# Fitting a helical minibinder to an antibiotic biosynthesis monooxygenase

A phenylalanine sits in a helical stretch of the target, an antibiotic biosynthesis monooxygenase from Gammaproteobacteria. Around it lie more helix, a loop and a strand, which together form the site considered here for an 84-residue minibinder.

Target sequence: MSANIILEIKASTGKIEEVKDFFREILPATRLYEGYISLDVLQNLDDPTELVISECWESREAYQQYFNWRAETGVFEKLASMIEGVPKVRFLENTGI

Starting binder: MLTEEEEKLLKEFVKELFEVYFDENGFDFEDAPLLSNKTLGKIVKAVFEKIKESGKDNPEAIYQAIIEVLFEILAAKRKKKEKQ

That phenylalanine is the target's F67. All structures and binding outcomes here are computational predictions, not experimental measurements. Swaps are always in the binder, and each design is built on and compared with the current lead. The first lead is the starting binder, which has no reliable modelled position on the target.

## The binder's fourth helix

Is L74I, in helix 4, likely to strengthen binding? L74 has no defined partners yet. No, it is probably neutral, and the lead stands. I74 is modelled against the target's F76, E77 and A80, but this brings no clear gain.

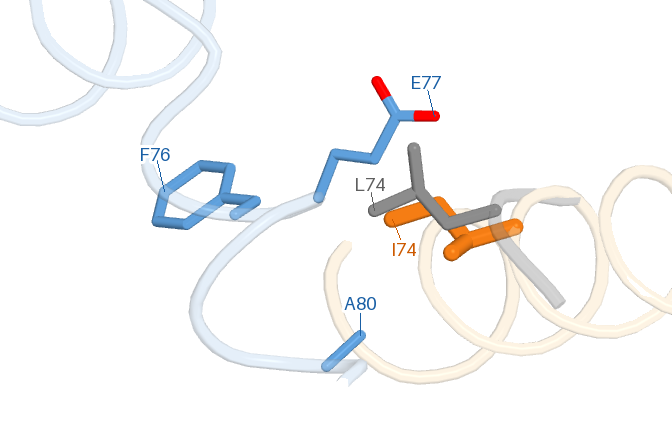
L74I beside the target's F76, E77 and A80, with the old side chain gray, the new one orange and target residues blue. Each close-up shows one of several predicted models, with close polar atoms joined by dashes; the text goes by what most predictions agree on, which may be fewer bonds.

Would L74M, at the same unplaced position, be worth keeping? Not especially, as predicted binding barely changes. The flexible methionine leaves the binder without a dependable pose.

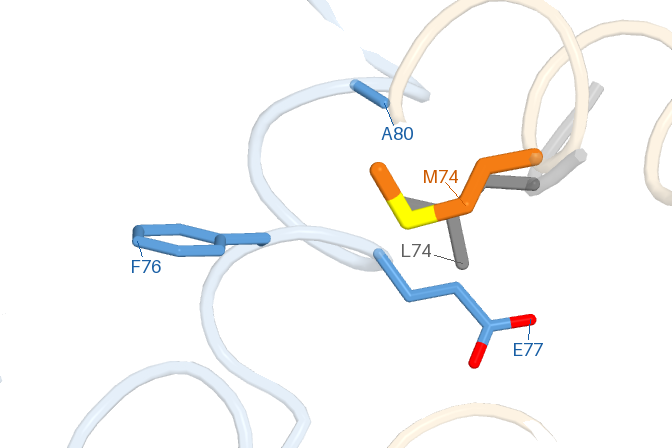
L74M beside the target's F76, E77 and A80.

Does V20I+I67F disrupt association? Neither V20 in helix 1 nor I67 in helix 4 has known contacts. No, predicted association is unaffected. The pose stays uncertain despite the added hydrophobic bulk, and the lead is unchanged.

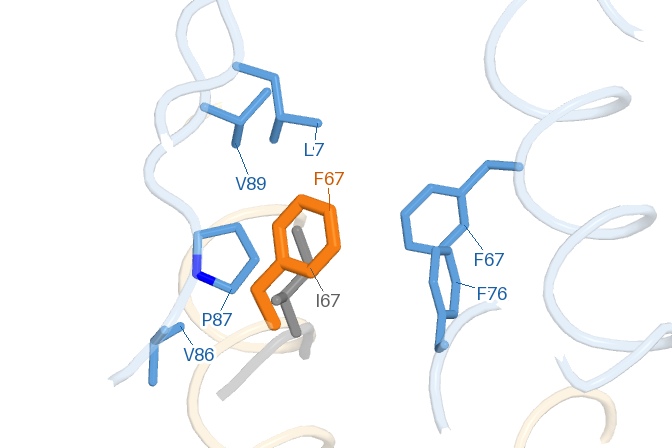
I67F near the target's F67, F76, V86 and V89.

Would you expect Y63F to destabilise the complex? The binder's Y63, in helix 4, also lacks defined partners. No, the complex is likely much more stable, and this design becomes the lead. The binder now has a clear pose, with F63 against the target's Y63, Q64, F67, V89 and F91. Only a hydroxyl is removed, which suggests that this largely nonpolar pocket welcomes the ring but has no room or hydrogen-bond partner for a polar tip.

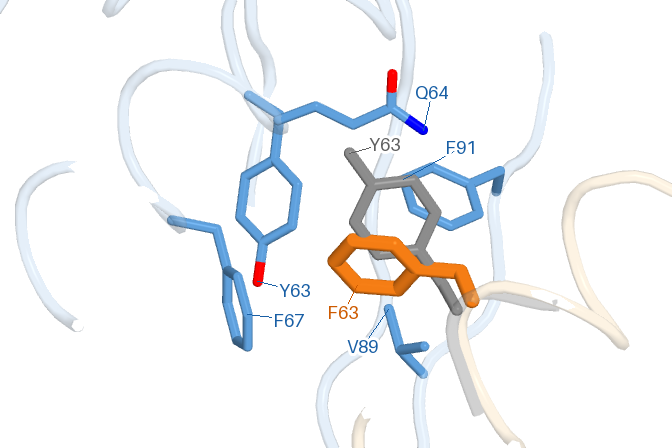
Y63F among the target's Y63, Q64, F67, V89 and F91.

What is I67Y likely to do to binding? In the current lead, I67 rests on the target's F67, P87 and V89. The swap likely diminishes binding sharply and is dropped. The pose becomes unreliable, perhaps because tyrosine is too large and polar for this spot.

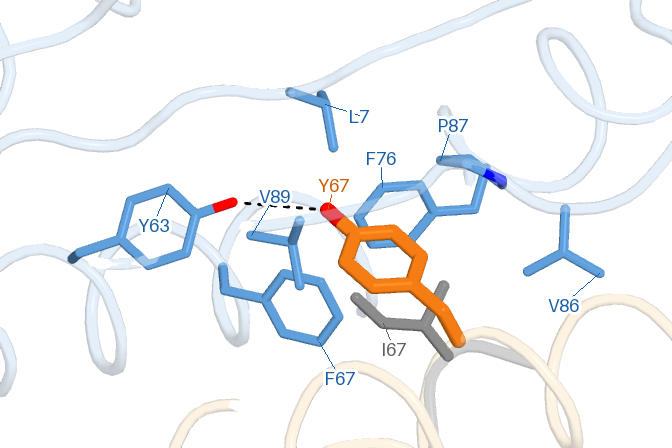
I67Y near the target's F67, P87 and V89.

Should the K77R variant bind better or worse than the lead? The binder's K77, in helix 4, makes no lasting target contact. Neither, as predicted binding is about the same, so K77 stays. R77 forms a salt bridge with the target's E77, but exposed charge pairs often add little because water competes for both partners.

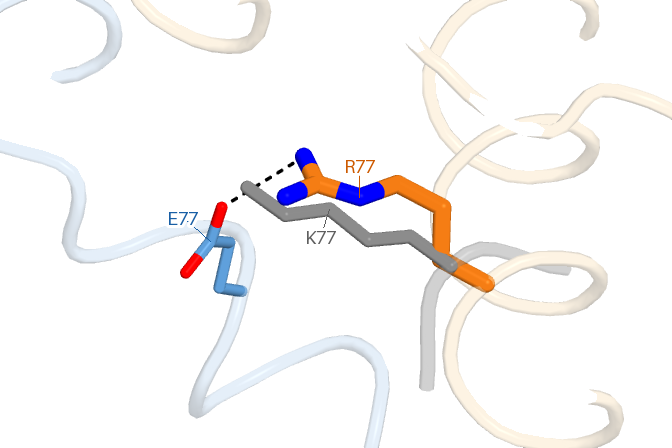
K77R beside the target's E77.

## The hydrophobic patch and its rim

Is F27K+F71M likely to strengthen binding? F27 sits in a loop with no stable target contact, while F71 in helix 4 covers the target's F76, L79, A80, I83, V86 and P87. No, the pair probably weakens binding and is set aside. K27 finds no partner, and M71 keeps only A80, V86 and P87. Poorer coverage is a plausible cause, though F27K may contribute.

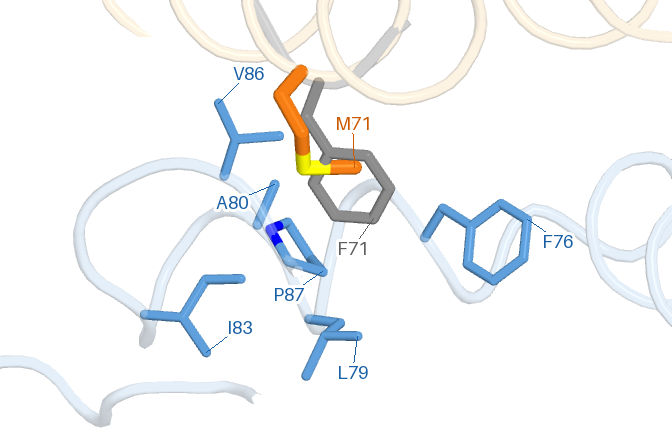
F71M among the target's F76, L79, A80, I83, V86 and P87.

Would Y21F+P59R be worth keeping? Y21 in helix 1 does not engage the target, and the loop residue P59 only grazes the target's R60. Yes, predicted binding improves, and both swaps enter the lead. F21 still has no partner, and R59 lies against R60 despite their like charges, so these contacts do not explain the gain. The pose shifts, bringing the binder's N37 to the target's G74 and E77 and its K45 to N68, while the binder's E68 leaves V86. Neither swap can be credited alone.

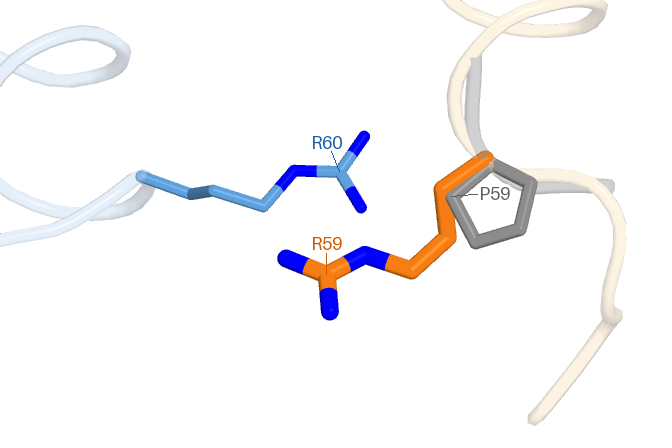
P59R beside the target's R60.

Does N37Y+E60M disrupt association? N37 in helix 3 touches the target's G74 and hydrogen-bonds to E77. E60 in helix 4 lies on the target's R90 and F91, hydrogen-bonding to the F91 backbone. Yes, predicted association is severely disrupted, and the lead stands. No dependable pose remains. Both original hydrogen-bonding groups are replaced, and either change could be responsible.

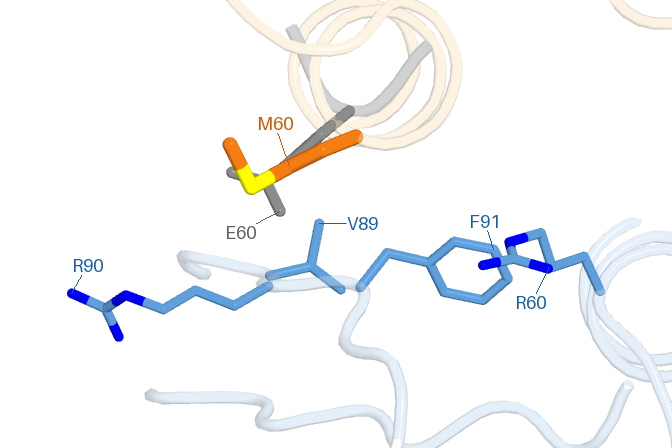
E60M near the target's R60, V89, R90 and F91.

Would you expect A46K to destabilise the complex? A46, in helix 3, has no persistent target contact. No, stability likely stays the same, and A46 is retained. K46 also misses the target, which probably explains why the added charge matters so little.

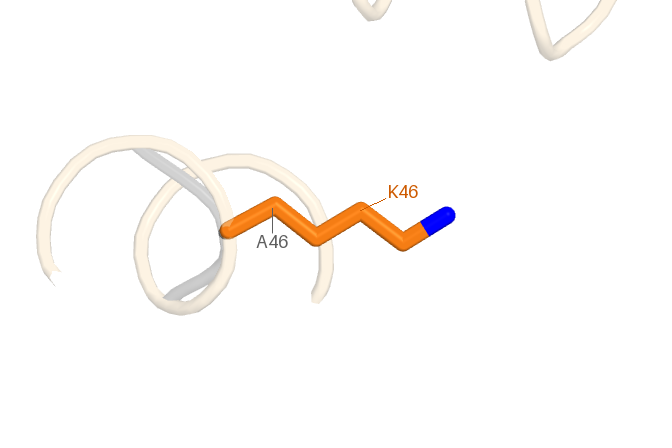
A46K, with no target residue close enough to draw.

## The binder's aromatic side chains

What is F63Y+F71M likely to do to binding? F63 occupies the pocket between the target's Y63, F67 and F91, and F71 spans the target's F76, A80, I83, V86 and P87. The pair likely diminishes binding greatly and is discarded. The binder loses its defined pose. This fits the earlier evidence against a hydroxyl at 63, although M71 may share the blame.

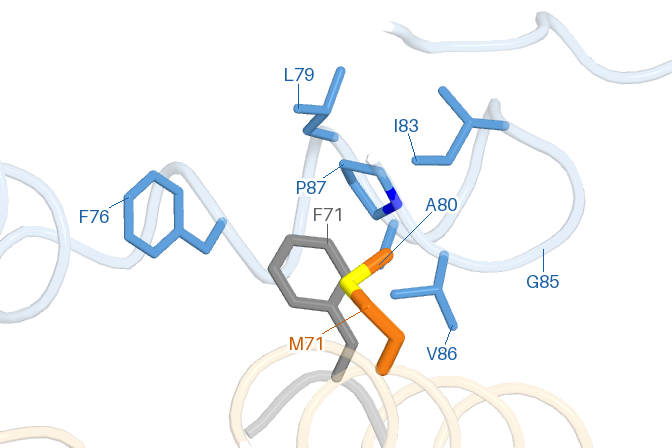
F71M near the target's F76, A80, I83, V86 and P87.

Should the F48K variant bind better or worse? F48 reaches from helix 3 to the target's Q64 and F67. Worse, by prediction, so F48 stays. K48 holds no contact, and the binder's N37 and K45 lose theirs. The binder's L17, V20 and K77 pick up the target's F67, E72 and E77 respectively, without compensating. The ring probably helps seat helix 3 in a way that charged lysine cannot.

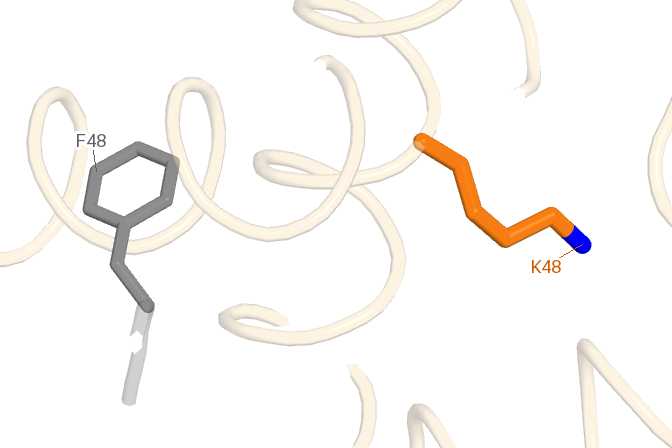
F48K, with the old binder overlaid on the new pose and no target residue close enough to draw.

Is F71H+L74M likely to strengthen binding? F71 covers the target's patch from F76 to P87, and L74 meets the target's F76, E77 and A80. No, the pair probably weakens binding greatly and is not kept. The pose is no longer trustworthy. Histidine may be too polar for this patch, but the earlier neutral result for L74M, in a binder without a clear pose, cannot rule methionine out.

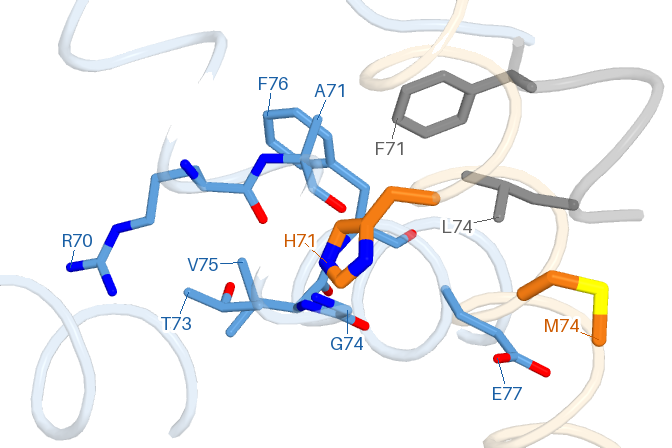
F71H+L74M overlaid on the lead's pose, near the target's G74, V75, F76 and E77.

## Along helices 3 and 4

Would E60L+K81L be worth keeping? At opposite ends of helix 4, E60 hydrogen-bonds to the target's F91 backbone and K81 forms a salt bridge with the target's E77. No, predicted binding declines steeply. L60 touches the target's V89, R90 and F91 but cannot make that hydrogen bond, and L81 has no partner. The binder's K77 takes over the salt bridge, while F63 leaves the target's Q64. Nonpolar side chains seem a poor substitute at one or both ends.

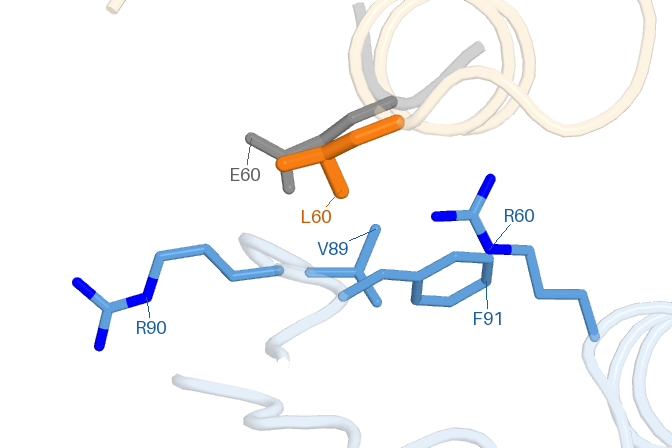
E60L near the target's R60, V89, R90 and F91.

Does K38M+I67L disrupt association? K38 in helix 3 just brushes the target's E72, and I67 sits on the target's F67, V86 and V89. Yes, predicted association is badly disrupted, and the lead holds. M38 makes no lasting contact and L67 loses V86. The pose shifts, detaching the binder's N37 and K45 despite new contacts from its V20, E68 and R78. Leucine's different branching may fit poorly, though K38M is not excluded.

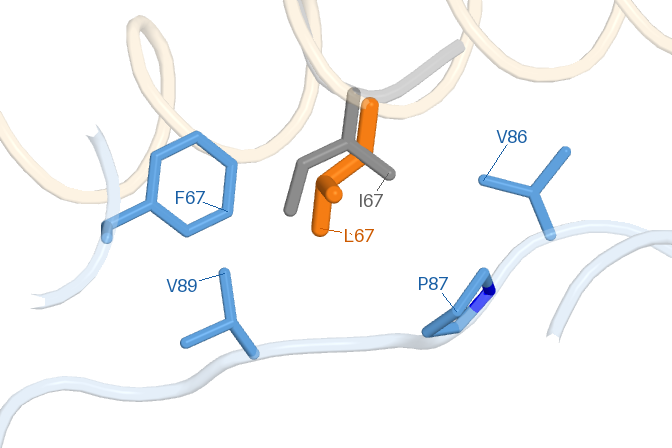
I67L near the target's F67, V86, P87 and V89.

Would you expect K45R+F71K to destabilise the complex? K45 in helix 3 leans on the target's N68, and F71 lies over the target's F76, V86 and their neighbours. Yes, the complex is likely far less stable, and the design is dropped. No reliable pose survives. Placing a charge on a hydrophobic patch seems more damaging than the conservative K45R, but they are not tested separately.

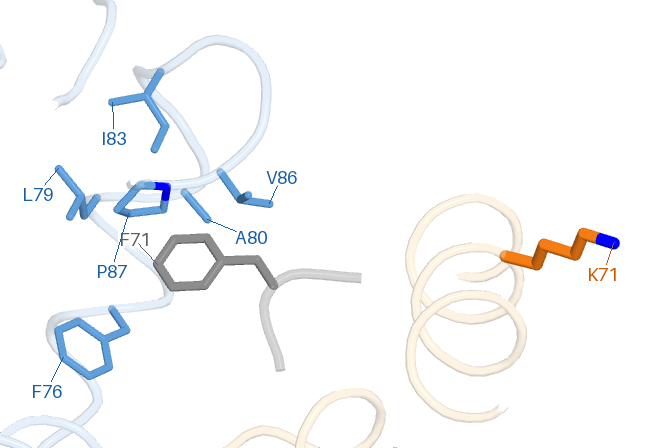
F71K overlaid on the lead's pose, near the target's F76, A80, I83, V86 and P87.

What is I67V+A75R likely to do to binding? Both sit in helix 4, where I67 touches the target's F67, V86 and V89 and A75 has no steady partner. The pair likely enhances binding and joins the lead. V67 keeps F67 and V86, while R75 lies on the target's A80 and hydrogen-bonds to the backbone of A80, I83 and G85. The binder's E68 regains V86, though F63 loses Q64 and F71 loses I83. Arginine probably suits the carbonyls exposed where a helix ends, but valine may also help.

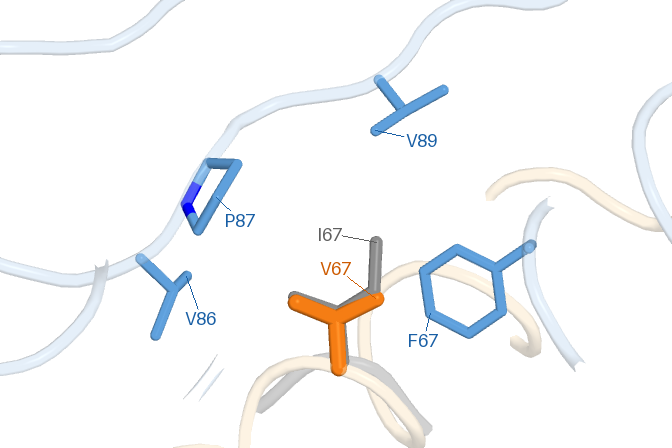
I67V near the target's F67, V86, P87 and V89.

## What this target wants

The best design carries Y21F+P59R+Y63F+I67V+A75R. It has a confidently modelled interface and is predicted to bind far better than the start.

Final binder: MLTEEEEKLLKEFVKELFEVFFDENGFDFEDAPLLSNKTLGKIVKAVFEKIKESGKDNREAIFQAIVEVLFEILRAKRKKKEKQ

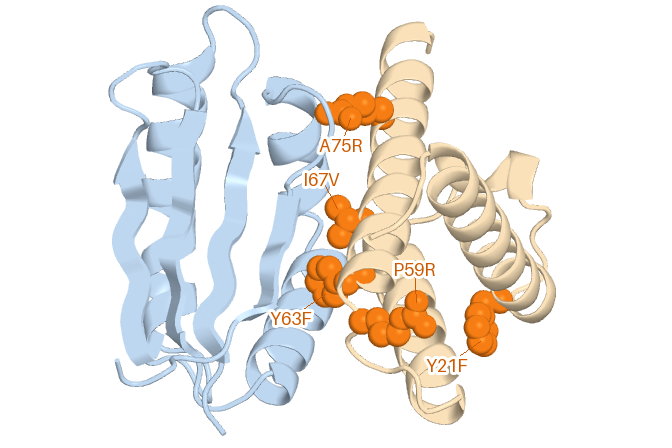
The final complex, with the target pale blue, the binder pale orange and side chains that differ from the start as orange spheres.

The predictions favor a hydrophobic stripe along the binder's helix 4. The clearest preference is phenylalanine at 63, against the target's Y63, F67, V89 and F91. They also favor compact valine or isoleucine at 67, against the target's F67 and V86, and phenylalanine at 71, over the target's F76, A80, V86 and P87. The binder's L70 and L74 add cover on F76, and F48 reaches the target's F67 from helix 3.

Around this core, the favored design has polar side chains. The binder's R75 and Q64 hydrogen-bond to the target's backbone, N37 and K81 engage the target's E77, and E60 lies against R90. Their individual contributions remain uncertain.

The predictions argue against tyrosine at 63 or 67 and lysine at 48. Less directly, since those swaps come in pairs, they disfavor replacing F71, putting leucine at 67 or making 60 hydrophobic. An extra salt bridge from 77 or a charge at 46 is expected to add little.